# Antibody Fv design against fructose PTS transporter subunit IIA

This site poses a mixed chemical problem: a binder must cover exposed nonpolar side chains on a helical face while finding partners for the carboxylates nearby, several of them in a loop. The target is fructose PTS transporter subunit IIA from Bacilli, possibly one domain of it.

Target sequence: MEARDAIKRKLIKTNMNVTTKDEAFSELVSLLKNEGFVSDEGGFIKDIYLRESEGQTGIGNYIAIPHGKSSHVTEPAVVIGINSSEIPWETLDDNGVKVIVLFAVENDSIAAQEHL

Starting Fv: VH: EVQLQESGPSLVKPSQTLSLTCSVTGDSITSNYWSWIRKFPGNKLEYMGYISRIGKTYYHPSLKSRISITRDTSKNQHYLQLSSVTTEDTATYYCANKKLNYWGEGTLVTVSA VL: DIVLTQSPATLSVTPGDSVSLSCRASQSIQFHLHWYQQKSHESPRLLIKYADTLQSGIPSRFSGSGSGTDFTLSINSVETEDFGMYFCQQSKELPYTFGGGTKLEIK

A model of the two together, with the target as the first chain:
Amino acid sequence: MEARDAIKRKLIKTNMNVTTKDEAFSELVSLLKNEGFVSDEGGFIKDIYLRESEGQTGIGNYIAIPHGKSSHVTEPAVVIGINSSEIPWETLDDNGVKVIVLFAVENDSIAAQEHL
Amino acid sequence: EVQLQESGPSLVKPSQTLSLTCSVTGDSITSNYWSWIRKFPGNKLEYMGYISRIGKTYYHPSLKSRISITRDTSKNQHYLQLSSVTTEDTATYYCANKKLNYWGEGTLVTVSA
Amino acid sequence: DIVLTQSPATLSVTPGDSVSLSCRASQSIQFHLHWYQQKSHESPRLLIKYADTLQSGIPSRFSGSGSGTDFTLSINSVETEDFGMYFCQQSKELPYTFGGGTKLEIK
């Protein structure tokens, strides 16, 4: 599946109103689970945090690009969340995050990582 | 590789300001978040606060009236100041990155008359 | 603040024994729990991140488990270099907090 196709479908949530990173991931990963892209919400969210421990995902201008490289990914996908207020997040410009572009990537392949 | 080294006085008198320096090598201090942690006698660890890549700070609420974390980007150093110290501030002080996977060697500061 | 309670306070063992160290959180921290080792006159060393993920360079005899409020660090066949202090630390919310430590000592 192309990331552009995922963005045009039910993987865009424009009405988020959360205050924490955990809440944001919970909403976005629940959507991925319900649409069949992720098999285990809790496991996938942990894999997102493991990737975050390797480098920050807040790129500035209120945008974050977290990645979940995980065995819990059934099919690669991109989910986009737009939140009403800033969510605390480590970012390049120290602003919070309002737009989250979450990449779900299958575990096991350098080639799979490079396609995202 | 990133290395951190604490320096400063090992003995401070009550009511004075404890001042420590963390020197960072192998990376720019503007590329990371940097933390201070202390370990009391009896092995109790306390997270004190951090300074962000652009100089924004977070402080532990119990220390907020006495703590200051600052930096000098030209020296690639960040600093801890703790005012109005008492003997209860006797501890080993560490600097670390915010992920707490790189730690300095620690420096013991004794607060004693 | 989230309180982390470690038990036992001291664990006396012979090299070769297998041991488990406990960390209990005062409220759910999900998987936001990390384990550190601190030997005498050294700085803390990260062993396990996010409850069960071994940090690069740490021997495989170390493992972690648990979620929510109850967490365990296991050492399979303790070696002489493993004696020292072990701390858990939560990163669920600021301020980050540490457990009171477990001292692993030779019997």
């Amino acid at each position: 599946m192309e990331a552009r196709d995922a963005i045009k479908r039910k993987l865009i949530k424009t009405n988020m109103n959360v205050t924490t990173k955990d809440e944001a991931f919970s909403e976005l990963v629940s959507l991925l689970k319900n649409e069949g892209f992720v098999s285990d919400e809790g496991g996938f969210i942990k894999d997102i945090y493991l990737r975050e421990s390797e480098g920050q995902t807040g790129i500035g201008n209120y945008i974050a690009i977290p990645h979940g490289k995980s065995s819990h990914v059934t099919e690669p996908a991109v989910v986009i969340g737009i939140n009403s207020s800033e969510i605390p997040w480590e970012t390049l410009d120290d602003n919070g995050v309002k737009v989250i572009v979450l990449f779900a990537v299958e575990n096991d392949s350098i080639a799979a990582q490079e396609h995202l | 590789e990133v290395q951190l080294q604490e320096s400063g006085p090992s003995l401070v008198k009550p009511s004075q300001t404890l001042s420590l320096t963390c020197s960072v090598t192998g990376d720019s201090i503007t590329s990371n978040y940097w933390s201070w942690i202390r370990k009391f006698p009896g092995n109790k660890l306390e997270y004190m606060g951090y300074i962000s890549r652009i100089g924004k700070t977070y402080y532990h609420p119990s220390l907020k009236s006495r703590i200051s974390i600052t930096r000098d980007t030209s020296k690639n150093q960040h600093y801890l100041q703790l005012s109005s110290v008492t003997t209860e501030d006797t501890a080993t002080y560490y600097c670390a990155n915010k992920k707490l996977n790189y730690w300095g060697e620690g420096t013991l500061v004794t607060v004693s008359a | 603040d989230i309180v982390l309670t470690q038990s036992p306070a001291t664990l006396s063992v012979t090299p070769g024994d297998s041991v488990s160290l406990s960390c209990r959180a005062s409220q759910s921290i999900q998987f936001h729990l990390h384990w550190y080792q601190q030997k005498s006159h050294e700085s803390p060393r990260l062993l396990i991140k996010y409850a069960d993920t071994l940090q690069s360079g740490i021997p495989s005899r170390f493992s972690g488990s648990g979620s929510g409020t109850d967490f365990t660090l296991s050492i399979n066949s303790v070696e002489t270099e493993d004696f020292g202090m072990y701390f858990c630390q939560q990163s669920k919310e600021l301020p980050y907090t540490f457990g009171g430590g477990t001292k692993l000592e030779i019997k």

Binder residues are marked HC (heavy chain) or LC (light chain), and unmarked residues belong to the target. Numbering is sequential along each chain rather than following an antibody scheme. All structures and binding changes are computed, and none is confirmed by measurement.

At the start, the LC covers the helical Asp22, Ile45, Lys46, Tyr49 and Leu50, while the HC reaches the loop from Glu90 to Asp94. Each trial modifies the current lead, the best design up to that point.

## Trial 1

HC p.Ile54His, HC p.Lys99Thr and LC p.Thr53Ala versus the current lead: a predicted tie. In CDR-H2, HC His54 adds contact with Asp93 and a hydrogen bond to the Leu92 backbone. HC Thr99 still touches Ser53 and LC Ala53 still touches Leu50, but LC Lys49 loses its hydrogen bond to Ser53. Gains and losses may cancel, and the lead stays.

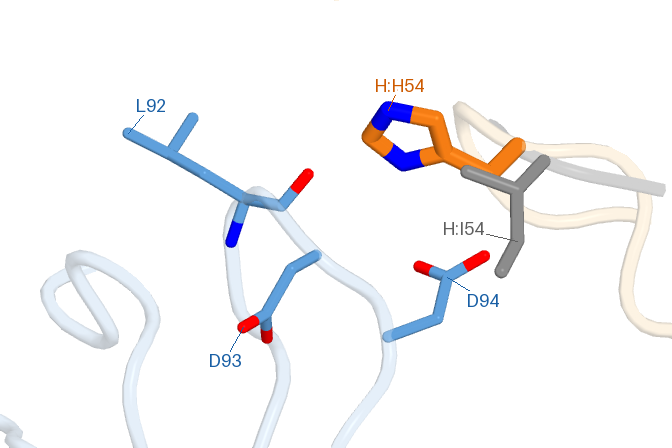
HC p.Ile54His near Leu92, Asp93 and Asp94, with the old side chain gray, the new one orange and target residues blue. Dashes in these pictures mark polar contacts in a single prediction; the text goes by what most predictions agree on, which may be fewer bonds.

## Trial 2

LC p.Gln30Trp brings a predicted gain in affinity. Glutamine at this CDR-L1 position only grazes Asp22, whereas tryptophan rests against both Asp22 and Ile45. The broad indole probably buries nonpolar surface that glutamine leaves exposed. This variant becomes the current lead.

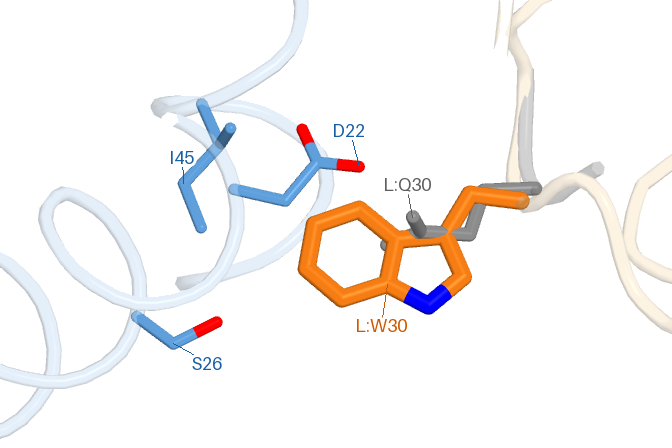
LC p.Gln30Trp with Asp22, Ser26 and Ile45.

## Trial 3

HC p.Ile54Met is expected to raise affinity. The backbone hydrogen bond to Asp94 remains, and side-chain contact extends from Asp94 to Asp93. Unbranched, flexible methionine may follow the loop surface better than isoleucine. The replacement is carried forward.

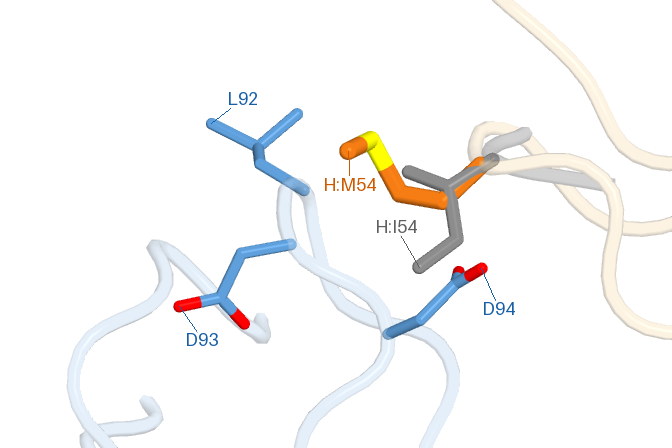
HC p.Ile54Met with Leu92, Asp93 and Asp94.

## Trial 4

Modeled together, HC p.Met54Phe, HC p.Lys99Pro and LC p.Tyr50Ile appear to impair binding. HC Phe54 adds contact with Leu92, and LC Ile50 retains the tyrosine's neighbors, Lys46, Tyr49 and Leu50. HC Pro99, however, gives up Ser53 and a salt bridge to Glu90. Proline may also distort CDR-H3, though no single cause is isolated. The lead stays.

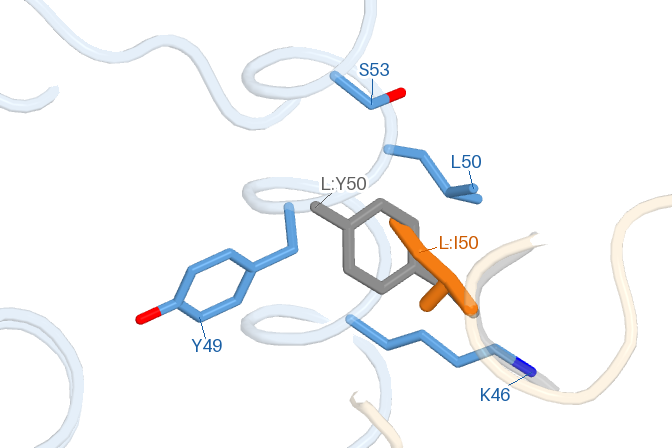
LC p.Tyr50Ile with Lys46, Tyr49, Leu50 and Ser53.

## Trial 5

With HC p.Tyr33His, HC p.Lys56Tyr and LC p.Trp30Asn, predicted engagement fades sharply. In CDR-H1, HC His33 still meets Glu90 but lacks the tyrosine's hydrogen bonds to Asp94 and the Thr91 backbone. LC Asn30 loses Ile45 and only brushes Asp22, while HC Tyr56 stays against Asp94. Weakening both ends of the interface may explain the size of the loss. All three are discarded.

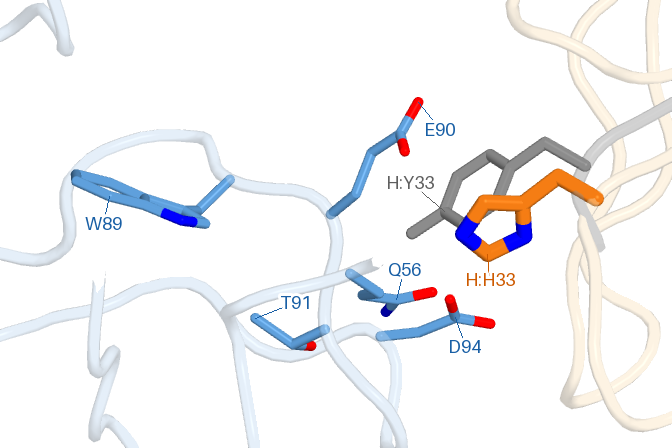
HC p.Tyr33His with Gln56, Trp89, Glu90, Thr91 and Asp94.

## Trial 6

HC p.Tyr33Phe, HC p.Lys98Thr and HC p.Lys99Glu versus the current lead: a large predicted advantage to the lead. The variant cannot be placed reliably, so its contacts are unknown. It lacks the tyrosine hydroxyl and both CDR-H3 lysines that pair with Glu90, and the new glutamate could repel that residue.

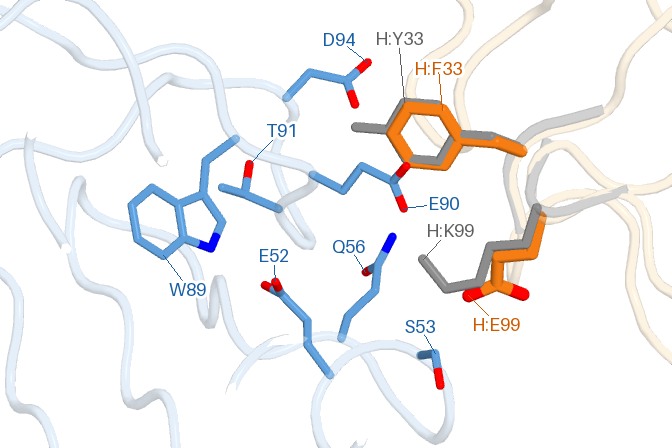
HC p.Tyr33Phe and HC p.Lys99Glu, overlaid on the earlier pose, near Ser53, Glu90 and Asp94.

## Trial 7

HC p.Arg53Leu gives essentially no change in predicted affinity. In CDR-H2, leucine still touches Gln56 but loses the hydrogen bond to it and the contact with Leu92. HC Tyr33 and HC Met54 also lose hydrogen bonds to Asp94, while HC Lys98 gains packing against Glu90. The contacts do not readily explain the tie. Arginine is retained.

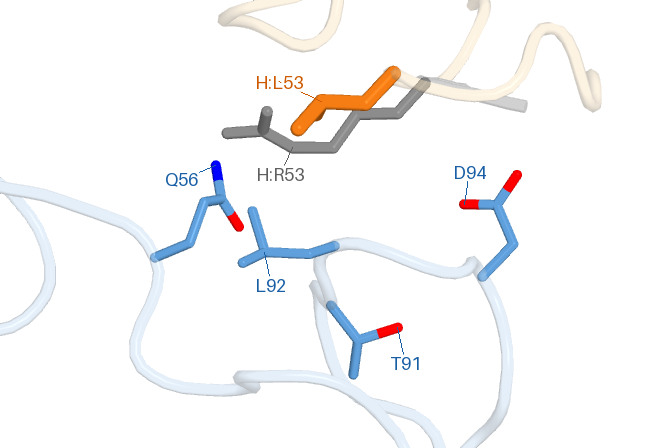
HC p.Arg53Leu with Gln56, Thr91, Leu92 and Asp94.

## Trial 8

LC p.Lys92Arg is expected to leave affinity intact. Either side chain forms a salt bridge from CDR-L3 to Asp22, suggesting that charge matters more here than shape. The lead keeps lysine.

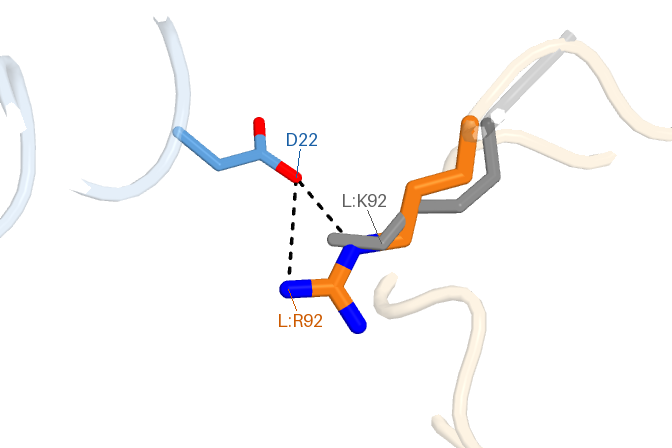
LC p.Lys92Arg with Asp22.

## Trial 9

In the model, HC p.Asn32Gln, HC p.Ser52Gly and LC p.Thr53Val together enhance binding. HC Gly52 gives up the serine's hydrogen bond to Asp94, but the backbones of HC Arg53, HC Gly55 and HC Lys56 gain hydrogen bonds to that residue. Removing the side chain may let CDR-H2 close around the carboxylate.

LC Val53 offers Leu50 a wholly nonpolar neighbor, and HC Gln32 just reaches Gln56. Their separate contributions are unknown, and all three enter the current lead.

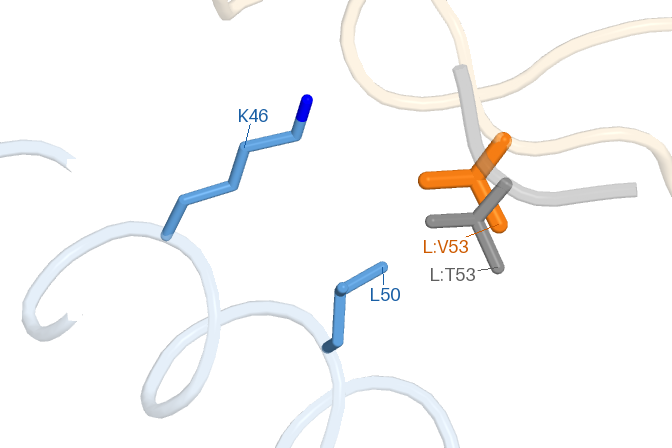
LC p.Thr53Val with Lys46 and Leu50.

## Trial 10

With HC p.Tyr33Gly, engagement likely fades. Glycine loses the ring contact with Glu90 and the hydrogen bonds to Thr91 and Asp94. New bonds from HC Lys56 to Asn95 and from HC Lys99 to the Ser53 backbone apparently cannot compensate. This lone replacement shows the tyrosine's value in the model, and the lead keeps it.

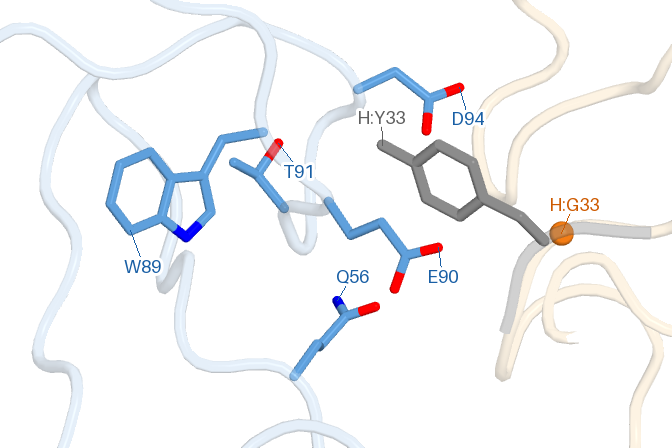
HC p.Tyr33Gly with Gln56, Trp89, Glu90, Thr91 and Asp94.

## Trial 11

HC p.Lys56His, LC p.Trp30Lys and LC p.Lys49Asn versus the current lead: predicted advantage to the lead. HC His56 preserves the contacts with Asp94. LC Lys30 forms a salt bridge to Asp22 but abandons Ile45, and the shorter LC Asn49, in the framework, hardly reaches Leu50 or Ser53. An added ion pair seems not to repay the lost packing and hydrogen bond.

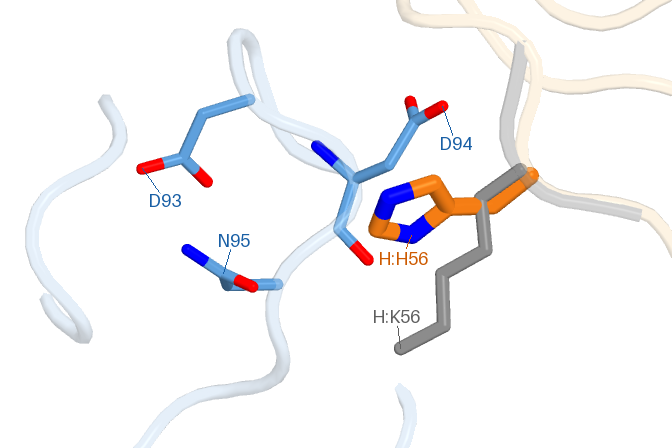
HC p.Lys56His with Asp93, Asp94 and Asn95.

## Trial 12

HC p.Gly55Pro, LC p.Lys49Tyr and LC p.Tyr50Trp bring a computed loss in affinity. Proline has no amide hydrogen, and HC Pro55 loses the backbone bond to Asp94. LC Tyr49 makes only faint contact with Leu50 and Ser53, while LC Trp50 reproduces the previous contacts in CDR-L2. The first two are the likelier causes, but none is kept.

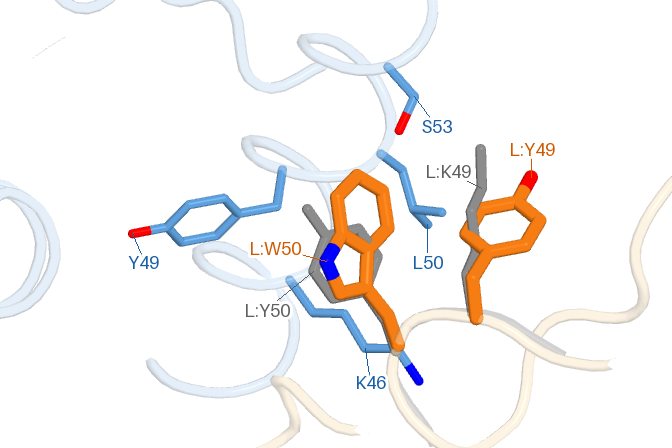
LC p.Tyr50Trp and LC p.Lys49Tyr with Lys46, Tyr49, Leu50 and Ser53.

## Trial 13

LC p.Trp30His, LC p.His32Glu and LC p.Tyr50Leu are expected to lower affinity. LC His30 makes no lasting contact, and LC Glu32 trades a hydrogen bond to Asp22 for a nearby like charge. LC Leu50 still meets Tyr49 and Leu50 but loses a backbone bond to Lys46. Repulsion and lost packing plausibly combine, and the lead stays.

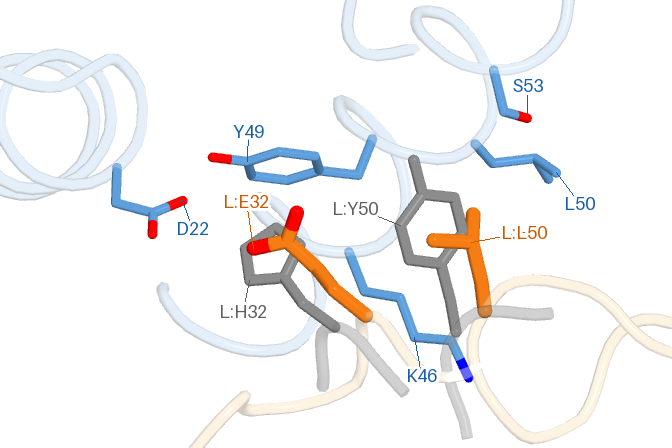
LC p.Tyr50Leu and LC p.His32Glu with Asp22, Lys46, Tyr49, Leu50 and Ser53.

## Trial 14

As modeled, LC p.Asp52Asn leaves binding unaffected. The salt bridge from CDR-L2 to Lys46 becomes a hydrogen bond, so a neutral polar partner appears sufficient. Aspartate remains in the lead.

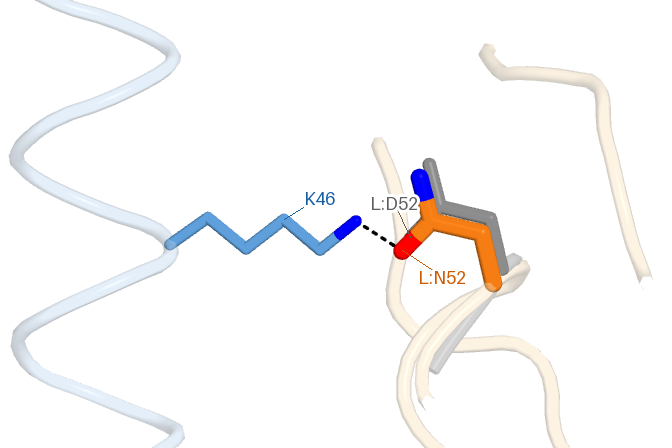
LC p.Asp52Asn with Lys46.

## Trial 15

With HC p.Lys56Tyr, LC p.Trp30His and LC p.Phe31Tyr, predicted engagement falls steeply. No dependable binding arrangement emerges, so explanations are tentative. The indole covering Ile45 is gone, a hydroxyl is added to the ring that lay against Ile45, Lys46 and Tyr49, and a positive charge beside Asp94 is removed. The variant is dropped.

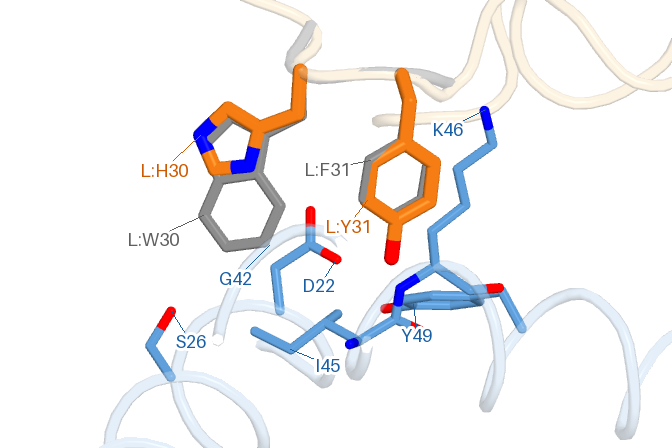
LC p.Phe31Tyr and LC p.Trp30His, overlaid on the earlier pose, near Asp22, Ile45, Lys46 and Tyr49.

## Trial 16

HC p.Gly52Asn versus the current lead: a large predicted advantage to the lead. Asparagine makes its own hydrogen bond to Asp94, but HC Tyr33 and the backbones of HC Arg53 and HC Met54 lose theirs. The larger side chain probably crowds the carboxylate out of its cradle.

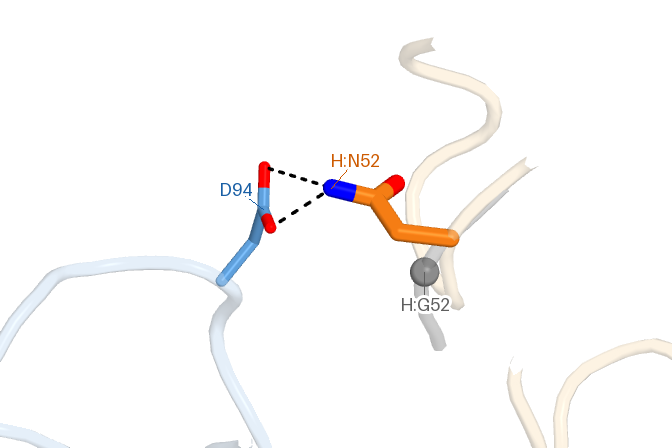
HC p.Gly52Asn with Asp94.

## Trial 17

HC p.Lys98Arg leaves computed affinity about the same. Arginine retains both the packing and the salt bridge with Glu90, so either cation seems to serve. The lead is unchanged.

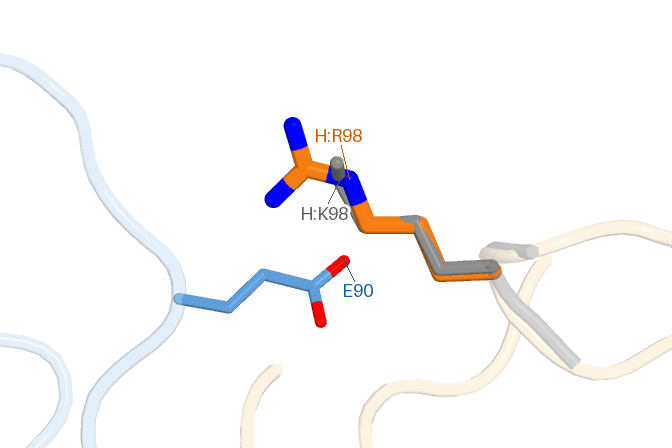
HC p.Lys98Arg with Glu90.

## Final design

The best design comes from trial 9 and carries HC p.Asn32Gln, HC p.Ser52Gly, HC p.Ile54Met, LC p.Gln30Trp and LC p.Thr53Val. It is predicted to bind far better than the starting Fv, with a confidently modeled interface.

Final Fv: VH: EVQLQESGPSLVKPSQTLSLTCSVTGDSITSQYWSWIRKFPGNKLEYMGYIGRMGKTYYHPSLKSRISITRDTSKNQHYLQLSSVTTEDTATYYCANKKLNYWGEGTLVTVSA VL: DIVLTQSPATLSVTPGDSVSLSCRASQSIWFHLHWYQQKSHESPRLLIKYADVLQSGIPSRFSGSGSGTDFTLSINSVETEDFGMYFCQQSKELPYTFGGGTKLEIK

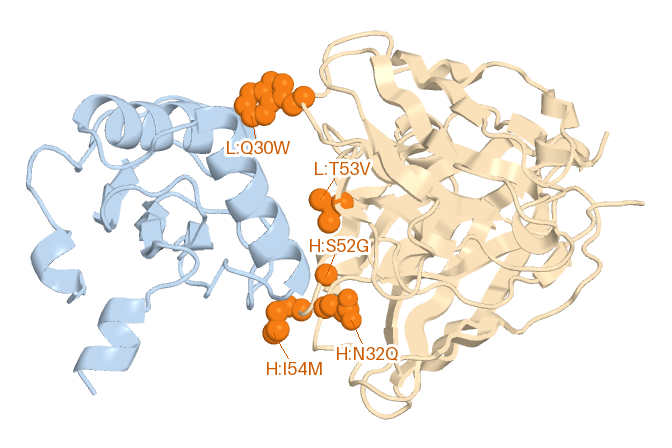
The final complex, with the target pale blue, the binder pale orange and side chains that differ from the start as orange spheres.

## What the target wants

At the acidic loop, the predictions favor surrounding Asp94 with CDR-H2 backbone hydrogen bonds, with glycine at HC 52 and HC 55 and methionine at HC 54. HC Tyr33 supplies both a ring and a hydroxyl. The best design pairs Glu90 with cations at HC 98 and HC 99, and the former accepts lysine or arginine.

On the helices, they favor aromatic cover from LC Trp30, LC Phe31 and LC Tyr50, with LC Lys49 reaching Leu50 and Ser53. Asp22 suits LC His32 and either cation at LC 92, while Lys46 accepts aspartate or asparagine at LC 52.

The clearest things to avoid are asparagine at HC 52 and loss of the HC Tyr33 side chain. Evidence from combined replacements also argues against smaller polar residues at LC 30, acids facing Asp22 or Glu90, and proline at HC 55 or HC 99.